The starting design is a 71-residue helical minibinder that sits against a thioredoxin domain-containing protein from Halobacteria.

Target sequence: MTPKKIITVALLVTALGIGYYSMNAAPVLSDESHTYHGDTTWGTDVEGAMETAESEDKPVLVYFWTTWCTYCEDYNDNAYVDPDVHDRLDEFVLLAVNLDDGSPEAKQLQQRYNANYPPQHAAITPDGELLMEINGYAETDSFIAYLEEALTEWENR

Starting design: QELLETQRVFLERAKELLEKAKRGEASDQEYPEATIIIDLLLHAVPENEEVNRVAEEFEEPLEEYERRKAQ

Predicted complex (target, then binder):
């Protein structure tokens, strides 16, 4: 096999890989199903999050936020980049609700859990029952304690 | 300073809460709610005249609430 044939095959494999990668990245309609806060990754599809939580037998942590919320940036700089927080967040299905969104789903969740101001968190069961709420900004150690309390409530349900 | 749509929604909620507080109809949970909303808006749009006016008007009802809770 000559070097030209090897290069041609490598380019085809690379192109197919790049195309596959781009197709899968883009058509998951596009990062609309996920958003990033600090070092954390949150789903944005309500139905998908609830279905995943049911199938994995995990609670859901719902995060209500806006693009202009300065206290939300404090989470991005503190709790959401803390490894001990990440260890607890791994026990939840993470769902972010952007209150700028105005969608019927965002409004329904906002009203159901009284998310009247950002930031707010609601730890809920897969069928939507409230386990714990965290209203406003909580310092990292307090946030961990709230997450642990939510997990205790989940285990004792 | 112009408001985003969601900032306008939250401002209208803060104004509603202010009027409830002036009438003595705001719940104990509604005072912290209003305070947080107003603070968020002041940080986001510090030069908005309506936001600043609402913040100023809320000072007296908030002080009365805090005195009541301190007892």
């Amino acid at each position: 096999m000559t070097p030209k044939k090897i290069i041609t095959v490598a380019l085809l494999v690379t192109a197919l890989g790049i195309g596959y990668y781009s197709m899968n990245a883009a058509p998951v309609l596009s990062d609309e199903s996920h958003t990033y806060h600090g070092d954390t990754t949150w789903g944005t599809d309500v139905e998908g999050a609830m279905e995943t939580a049911e199938s994995e037998d995990k609670p859901v942590l719902v995060y209500f936020w806006t693009t202009w919320c300065t206290y939300c940036e404090d989470y991005n700089d503190n709790a959401y980049v803390d490894p001990d927080v990440h260890d607890r967040l791994d026990e939840f299905v993470l769902l972010a609700v952007n209150l700028d969104d105005g969608s019927p789903e965002a409004k329904q969740l906002q009203q159901r859990y009284n998310a009247n101001y950002p930031p707010q968190h609601a730890a809920i069961t897969p069928d939507g029952e409230l386990l714990m709420e965290i209203n406003g900004y909580a310092e990292t150690d307090s946030f961990i304690a709230y997450l642990e309390e939510a997990l205790t409530e989940w285990e004792n349900r | 300073q112009e408001l985003l749509e969601t900032q306008r929604v939250f401002l209208e909620r803060a104004k509603e809460l202010l009027e409830k507080a002036k009438r003595g109809e705001a719940s104990d949970q509604e005072y912290p709610e209003a305070t947080i909303i107003i603070d968020l808006l002041l940080h986001a749009v510090p030069e908005n005249e309506e936001v600043n006016r609402v913040a100023e008007e809320f000072e007296e009802p908030l002080e009365e609430y805090e005195r009541r809770k301190a007892q």

All structures and outcomes here are a structural model's predictions, plausible but not verified by measurement.

Two binder helices meet a site made mostly of loops. On helix 1, Thr6 hydrogen-bonds to target Trp68 and Asp100, Gln7 rests on Trp68, and Phe10 lies against target Trp68, Tyr117 and Pro118. On helix 2, Glu33 and Ile36 touch target Tyr117, Asp39 hydrogen-bonds to target Tyr71, Leu40 meets Tyr71 and Pro118, and Leu41 and Ala44 lean on Trp68. Each variant mutates the running best, initially this design.

What does p.Val45Ala/p.Glu47Asp/p.Glu49Pro do?

Result: The predicted effect is about neutral, and the starting design stays. These positions, in a binder loop and helix 3, have no steady contact with the target before or after, which probably explains the indifference.

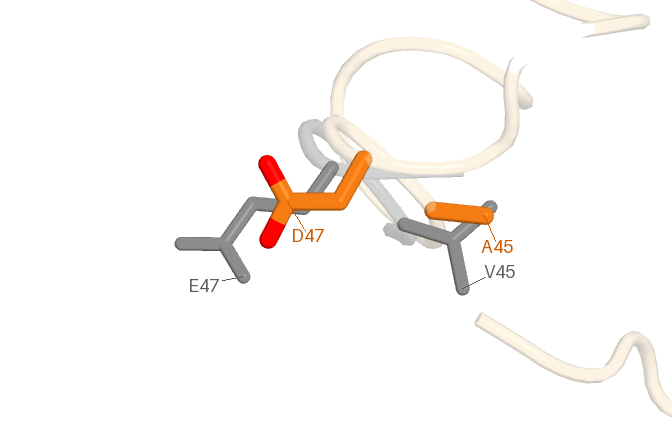
The p.Val45Ala/p.Glu47Asp sites, with old side chains gray and new ones orange; target residues, blue in close-ups, are too distant to appear. Here and below, any dashes link polar atoms that lie close in one sampled model; the discussion ignores those that don't recur across predictions.

How does p.Gln7Lys/p.Leu40Glu fare?

Result: It is predicted to destabilize the complex greatly and is dropped. Binder Gln7 touches target Trp68, and Leu40 lies against target Tyr71 and Pro118; with both replaced, the binder has no reliable placement. Charges beside these largely nonpolar rings may be costly, though either mutation could be responsible.

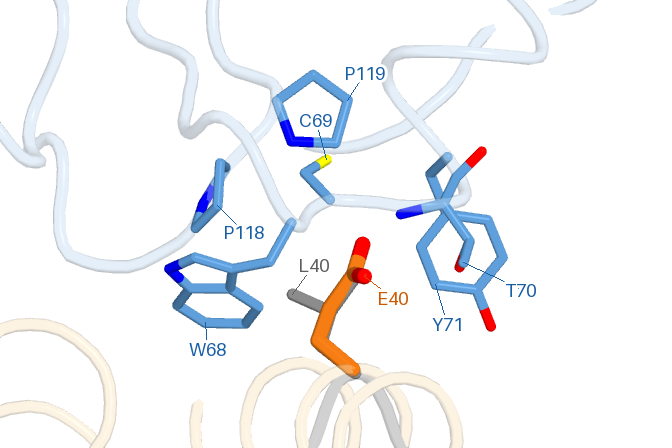
p.Leu40Glu, overlaid on the earlier pose, near target Tyr71 and Pro118.

What about p.Leu4Phe/p.Gln7Thr/p.Glu33Lys?

Result: The predicted effect is strongly negative. Binder Leu4 only grazes target Trp68, Gln7 rests on it, and Glu33 meets target Asn116 and Tyr117. The variant's pose is uncertain, perhaps owing to the shorter side chain at 7 or the reversed charge at 33.

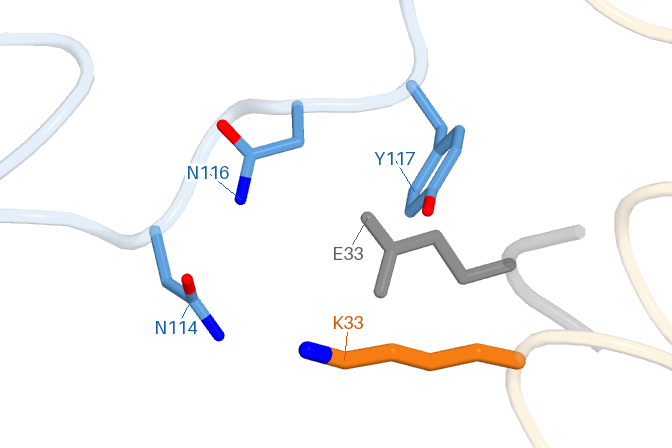
p.Glu33Lys beside target Asn114, Asn116 and Tyr117.

What follows from p.Thr6Ser/p.Ala21Gly/p.Leu40Asn?

Result: This variant is expected to help and becomes the running best. Where Leu40 offered only nonpolar contact, binder Asn40 fits against target Trp68, Cys69 and Tyr71 and hydrogen-bonds to the backbone of Pro118. Loops often leave backbone groups available, so a small amide plausibly suits this spot, although its contribution is not isolated.

Binder Ser6 keeps the hydrogen bond to target Trp68 and loses the one to Asp100, while position 21 stays off the interface. Binder Asp39 and His43 also gain packing against target Tyr71 and Thr70, respectively.

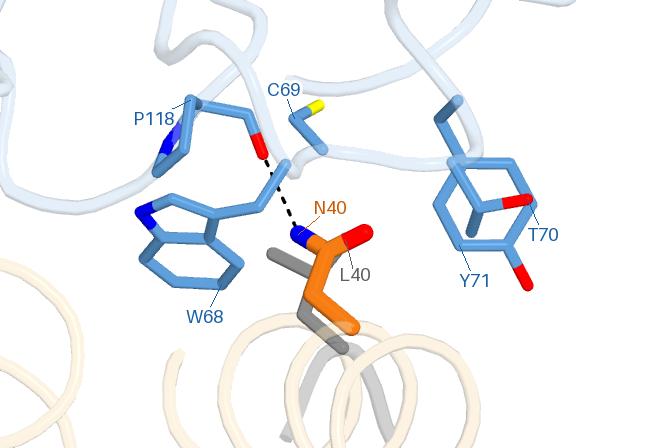
p.Leu40Asn among target Trp68, Cys69, Tyr71 and Pro118.

Where does p.Asp39Val/p.Asn40Phe/p.His43Leu lead?

Result: It is expected to hurt badly, and no dependable pose emerges. The nonpolar replacements cannot reproduce the hydrogen bonds from binder Asp39 to target Tyr71 or from Asn40 to the target backbone, and His43, which touches target Thr70, changes too. Lost polar pairing and added bulk are both possible causes.

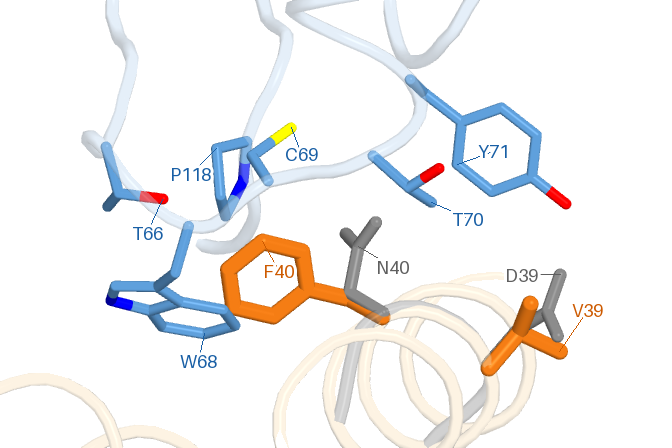
p.Asp39Val/p.Asn40Phe, overlaid on the earlier pose, near target Trp68, Tyr71 and Pro118.

How does p.Ser6Gln/p.Ile36Trp/p.His43Glu compare?

Result: A large destabilization is predicted. In the running best, Ser6 bonds to target Trp68, Ile36 touches target Tyr117 and His43 touches target Thr70. The variant cannot be placed with confidence, so crowding at 6 or 36, or an unwelcome charge at 43, remains conjecture.

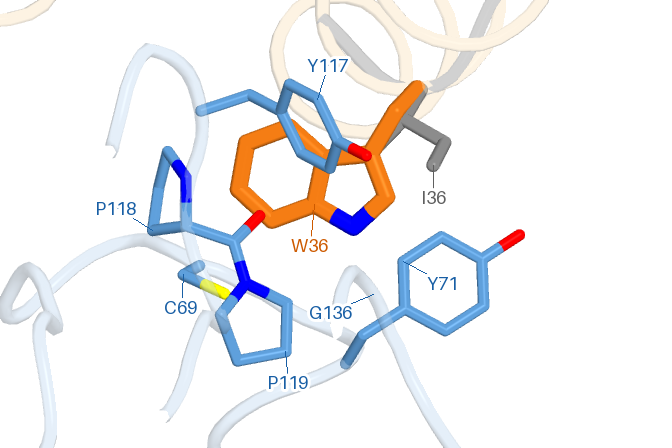
p.Ile36Trp, overlaid on the earlier pose, near target Tyr71, Tyr117 and Gly136.

What happens with p.Ser6Arg/p.Ile37Tyr/p.Ala44Phe?

Result: Its predicted effect is sharply negative. Binder Ser6 and Ala44 are small residues against target Trp68, and Ile37 lies on target Tyr117. All three grow, and no clear bound arrangement remains, suggesting too little room at one or more of them.

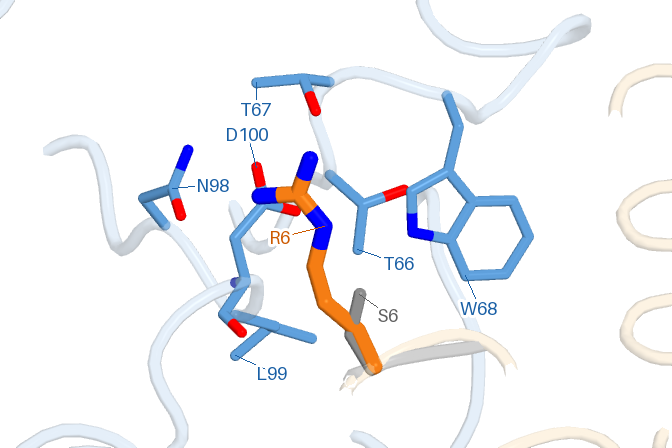
p.Ser6Arg, overlaid on the earlier pose, near target Trp68, Leu99 and Asp100.

And p.Ser6Val/p.Phe10Leu?

Result: The pair is expected to hurt severely, leaving the pose unresolved. Valine lacks the hydroxyl with which binder Ser6 can bond to target Trp68. Leucine lacks the flat ring that Phe10 presents to target Trp68, Tyr117 and Pro118. Either loss could matter.

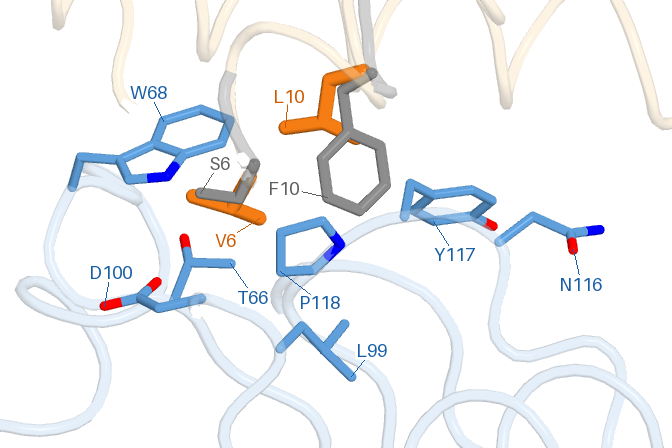
p.Ser6Val/p.Phe10Leu, overlaid on the earlier pose, near target Trp68, Asp100 and Tyr117.

What comes of p.Ser6Thr/p.Gln7Met/p.Gly21Ala?

Result: It is predicted to destabilize the complex greatly, with no trustworthy pose. Two mutations restore starting residues, so suspicion falls on replacing binder Gln7, which lies against target Trp68. Still, Thr6 or Ala21 may behave differently now that the binder carries Asn40.

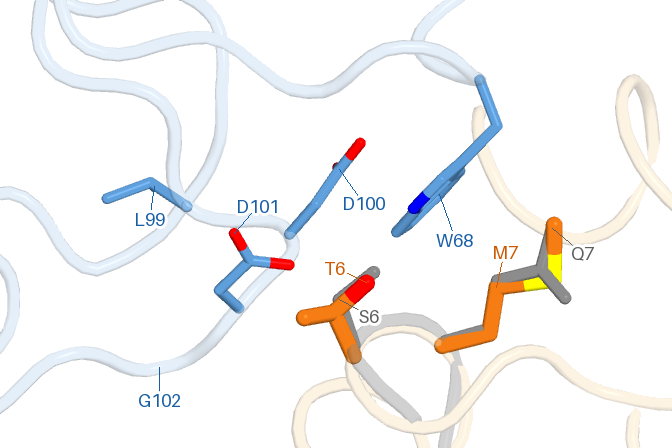
p.Ser6Thr/p.Gln7Met, overlaid on the earlier pose, near target Trp68 and Asp100.

How does the complex respond to p.Leu4Trp/p.Glu33Met/p.Ala44Tyr?

Result: A strongly negative effect is predicted, and the binder's position becomes uncertain. Binder Leu4 skims target Trp68, Ala44 sits against it, and Glu33 touches target Tyr117. This second aromatic replacement of Ala44 again suggests limited space, though neither comes alone.

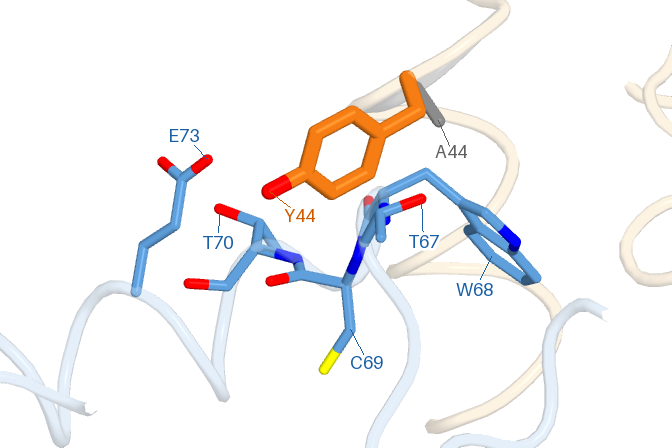
p.Ala44Tyr, overlaid on the earlier pose, near target Trp68, Cys69 and Thr70.

What does p.Glu33Tyr/p.Ile37Leu/p.Asp39Glu bring?

Result: These mutations are expected to hurt a great deal. Binder Glu33 and Ile37 both contact target Tyr117, while Asp39 bonds to target Tyr71. Reshaping the surface around these tyrosines may spoil the fit, but there is no reliable new pose to show how.

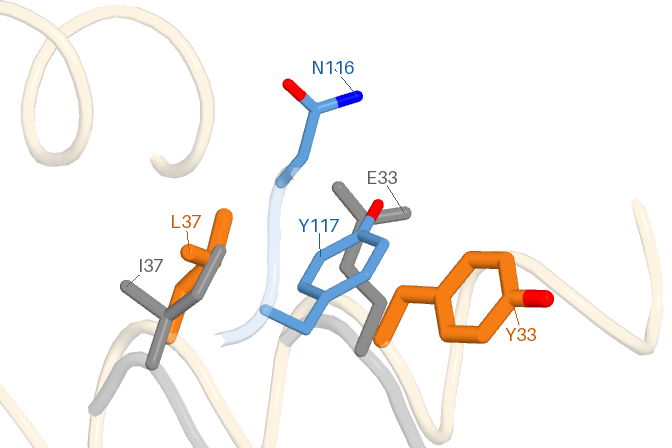
p.Glu33Tyr/p.Ile37Leu beside target Asn116 and Tyr117.

What should we expect of p.Ser6Asn/p.Ile36Phe/p.Asp39Gly?

Result: It is predicted to stabilize the complex, and all three mutations enter the running best. Whereas Ile36 touches only target Tyr117, binder Phe36 also reaches target Tyr71, Pro119, Gly136 and Tyr137. Binder Asn6 hydrogen-bonds to both target Trp68 and Asp100.

In exchange, binder Gly39 gives up the bond to target Tyr71, and Phe10 loses contact with target Tyr117. The broad reach of the new ring plausibly outweighs these losses, but the credit cannot be divided.

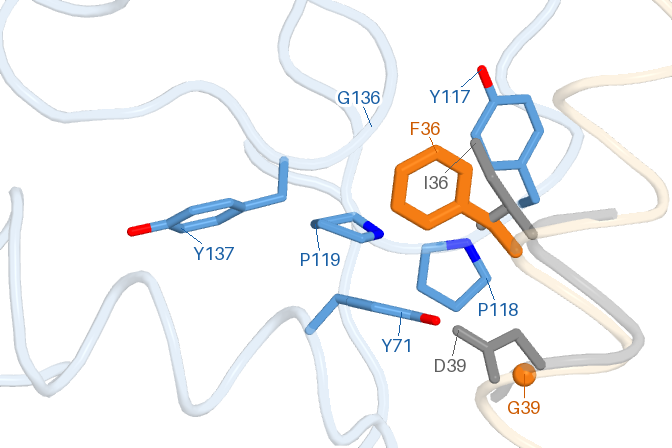
p.Ile36Phe/p.Asp39Gly with target Tyr71, Tyr117, Pro119, Gly136 and Tyr137.

How does p.Leu4Asn/p.Phe36Ile turn out?

Result: The predicted effect is heavily negative, without a convincing pose. Binder Leu4 has little contact to lose, whereas Phe36 spans the target patch around Tyr71, Tyr117 and Tyr137. Isoleucine serves in earlier designs, but may be insufficient once binder Asp39 is gone.

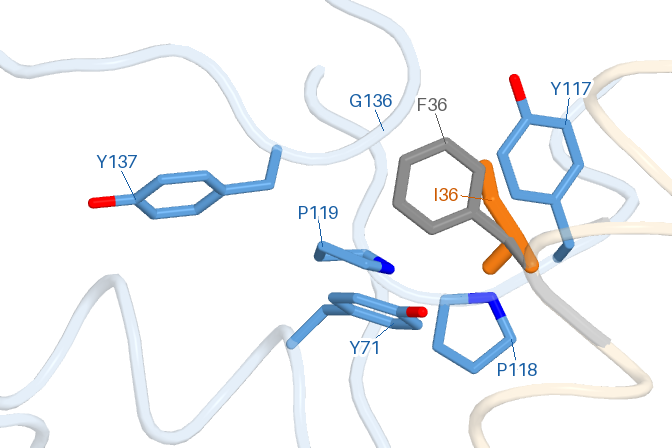
p.Phe36Ile, overlaid on the earlier pose, near target Tyr71, Tyr117 and Tyr137.

And what of p.Leu4Asn/p.Asn6Ser?

Result: The predicted effect is positive, making this the running best. Binder Asn4, like leucine, only brushes target Trp68. Ser6 keeps the hydrogen bond to Trp68 and touches target Asp100 without bonding to it. These contacts do not explain the gain. Since Asn4 is tolerated here, however, p.Phe36Ile is the likelier cause of the preceding setback.

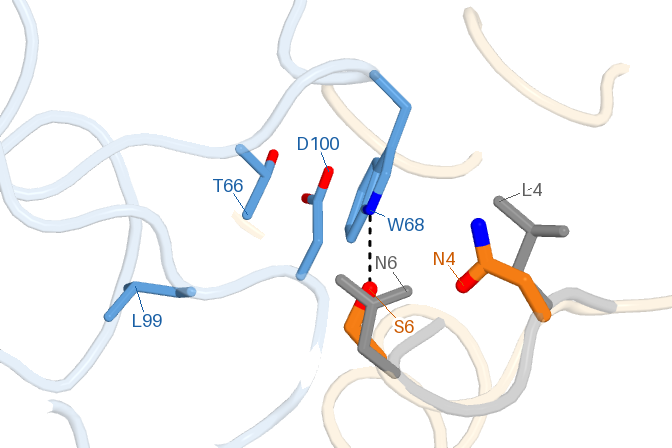
p.Leu4Asn/p.Asn6Ser with target Thr66, Trp68, Leu99 and Asp100.

What is the effect of p.Pro32Gly/p.Phe36Val/p.Asn40Ile?

Result: It is expected to hurt greatly, and the binder finds no well-defined placement. In the running best, Pro32 grazes target Tyr117, Phe36 covers the tyrosine patch, and Asn40 hydrogen-bonds to the backbone of target Thr70, Tyr71 and Pro118. Removing both ring and amide probably costs two anchors, and glycine may loosen the helix.

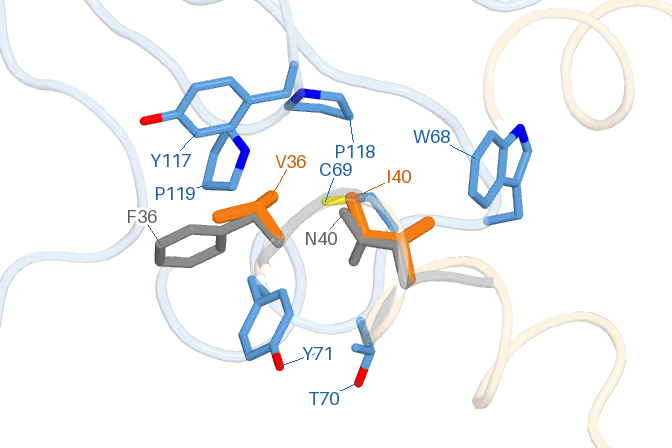
p.Phe36Val/p.Asn40Ile, overlaid on the earlier pose, near target Tyr71, Tyr117 and Pro118.

Where does p.Glu33Gln/p.Phe36Ile leave us?

Result: Severe destabilization is predicted, with the pose in doubt. Glutamine preserves the shape of binder Glu33 beside target Tyr117, though not its charge. Isoleucine again removes the ring that reaches target Tyr71, Gly136 and Tyr137, which seems the larger loss.

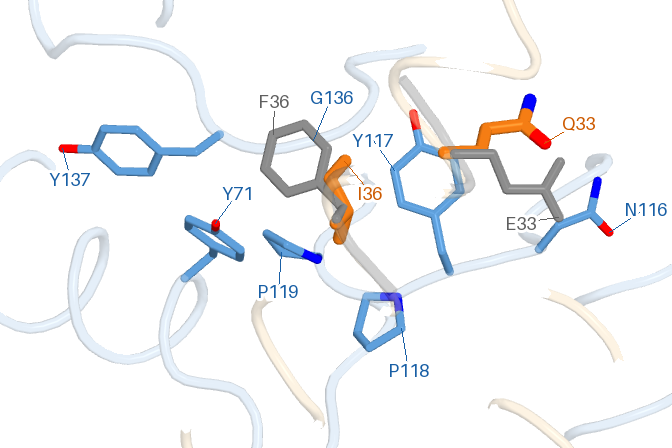
p.Glu33Gln/p.Phe36Ile, overlaid on the earlier pose, near target Tyr71, Tyr117 and Tyr137.

What happens with p.Phe10Ala/p.Glu59Asp?

Result: A large negative effect is predicted, and the pose shifts. Binder Ala10 touches target Tyr117 and forms a backbone-to-backbone hydrogen bond with target Asn116, but lacks the ring's contacts with Trp68 and Pro118. Binder Ser6 leaves target Asp100, and Asn40 loses its bond to the backbone of target Tyr71. Position 59 has no steady target contact either way, so the missing ring is the likely cause.

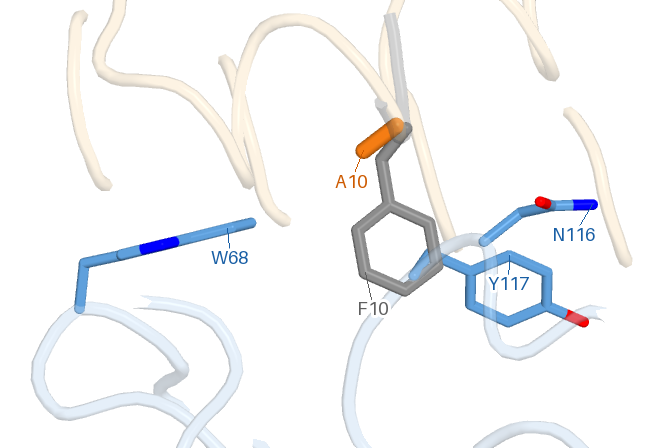
p.Phe10Ala, with the old binder overlaid on the new pose, near target Trp68, Asn116 and Tyr117.

The best design overall carries p.Leu4Asn/p.Thr6Ser/p.Ala21Gly/p.Ile36Phe/p.Asp39Gly/p.Leu40Asn. Together these are predicted to stabilize the complex greatly relative to the start, with a confidently modelled interface.

Final design: QELNESQRVFLERAKELLEKGKRGEASDQEYPEATFIIGNLLHAVPENEEVNRVAEEFEEPLEEYERRKAQ

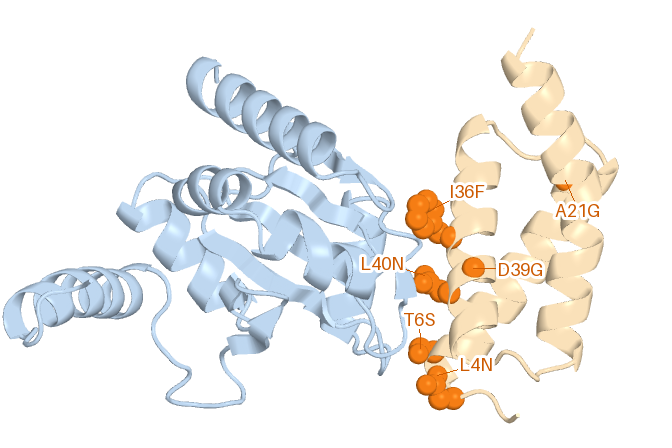
The whole final complex, with the target pale blue, the binder pale orange and side chains that differ from the start as orange spheres.

So what does this target want from a binder? The predictions favor two aromatic rings and a small amide. Binder Phe10 lies against target Trp68, Tyr117 and Pro118; Phe36 covers target Tyr71, Tyr117, Gly136 and Tyr137; and Asn40 hydrogen-bonds to the target backbone at Thr70, Tyr71 and Pro118.

Around target Trp68, they favor a compact hydrogen-bonding residue at binder position 6, serine in the best design, supported by Gln7, Leu41 and a small Ala44. Binder Glu33 and Ile37 back up the contact with target Tyr117, and His43 meets target Thr70.

They disfavor aliphatic replacements for either phenylalanine, hydrophobic or acidic residues in place of the amide at 40, and bulk at 6 or 44. Variants that alter Gln7 or Glu33 also fare poorly. Because every variant combines mutations, these preferences are inferences from recurring patterns.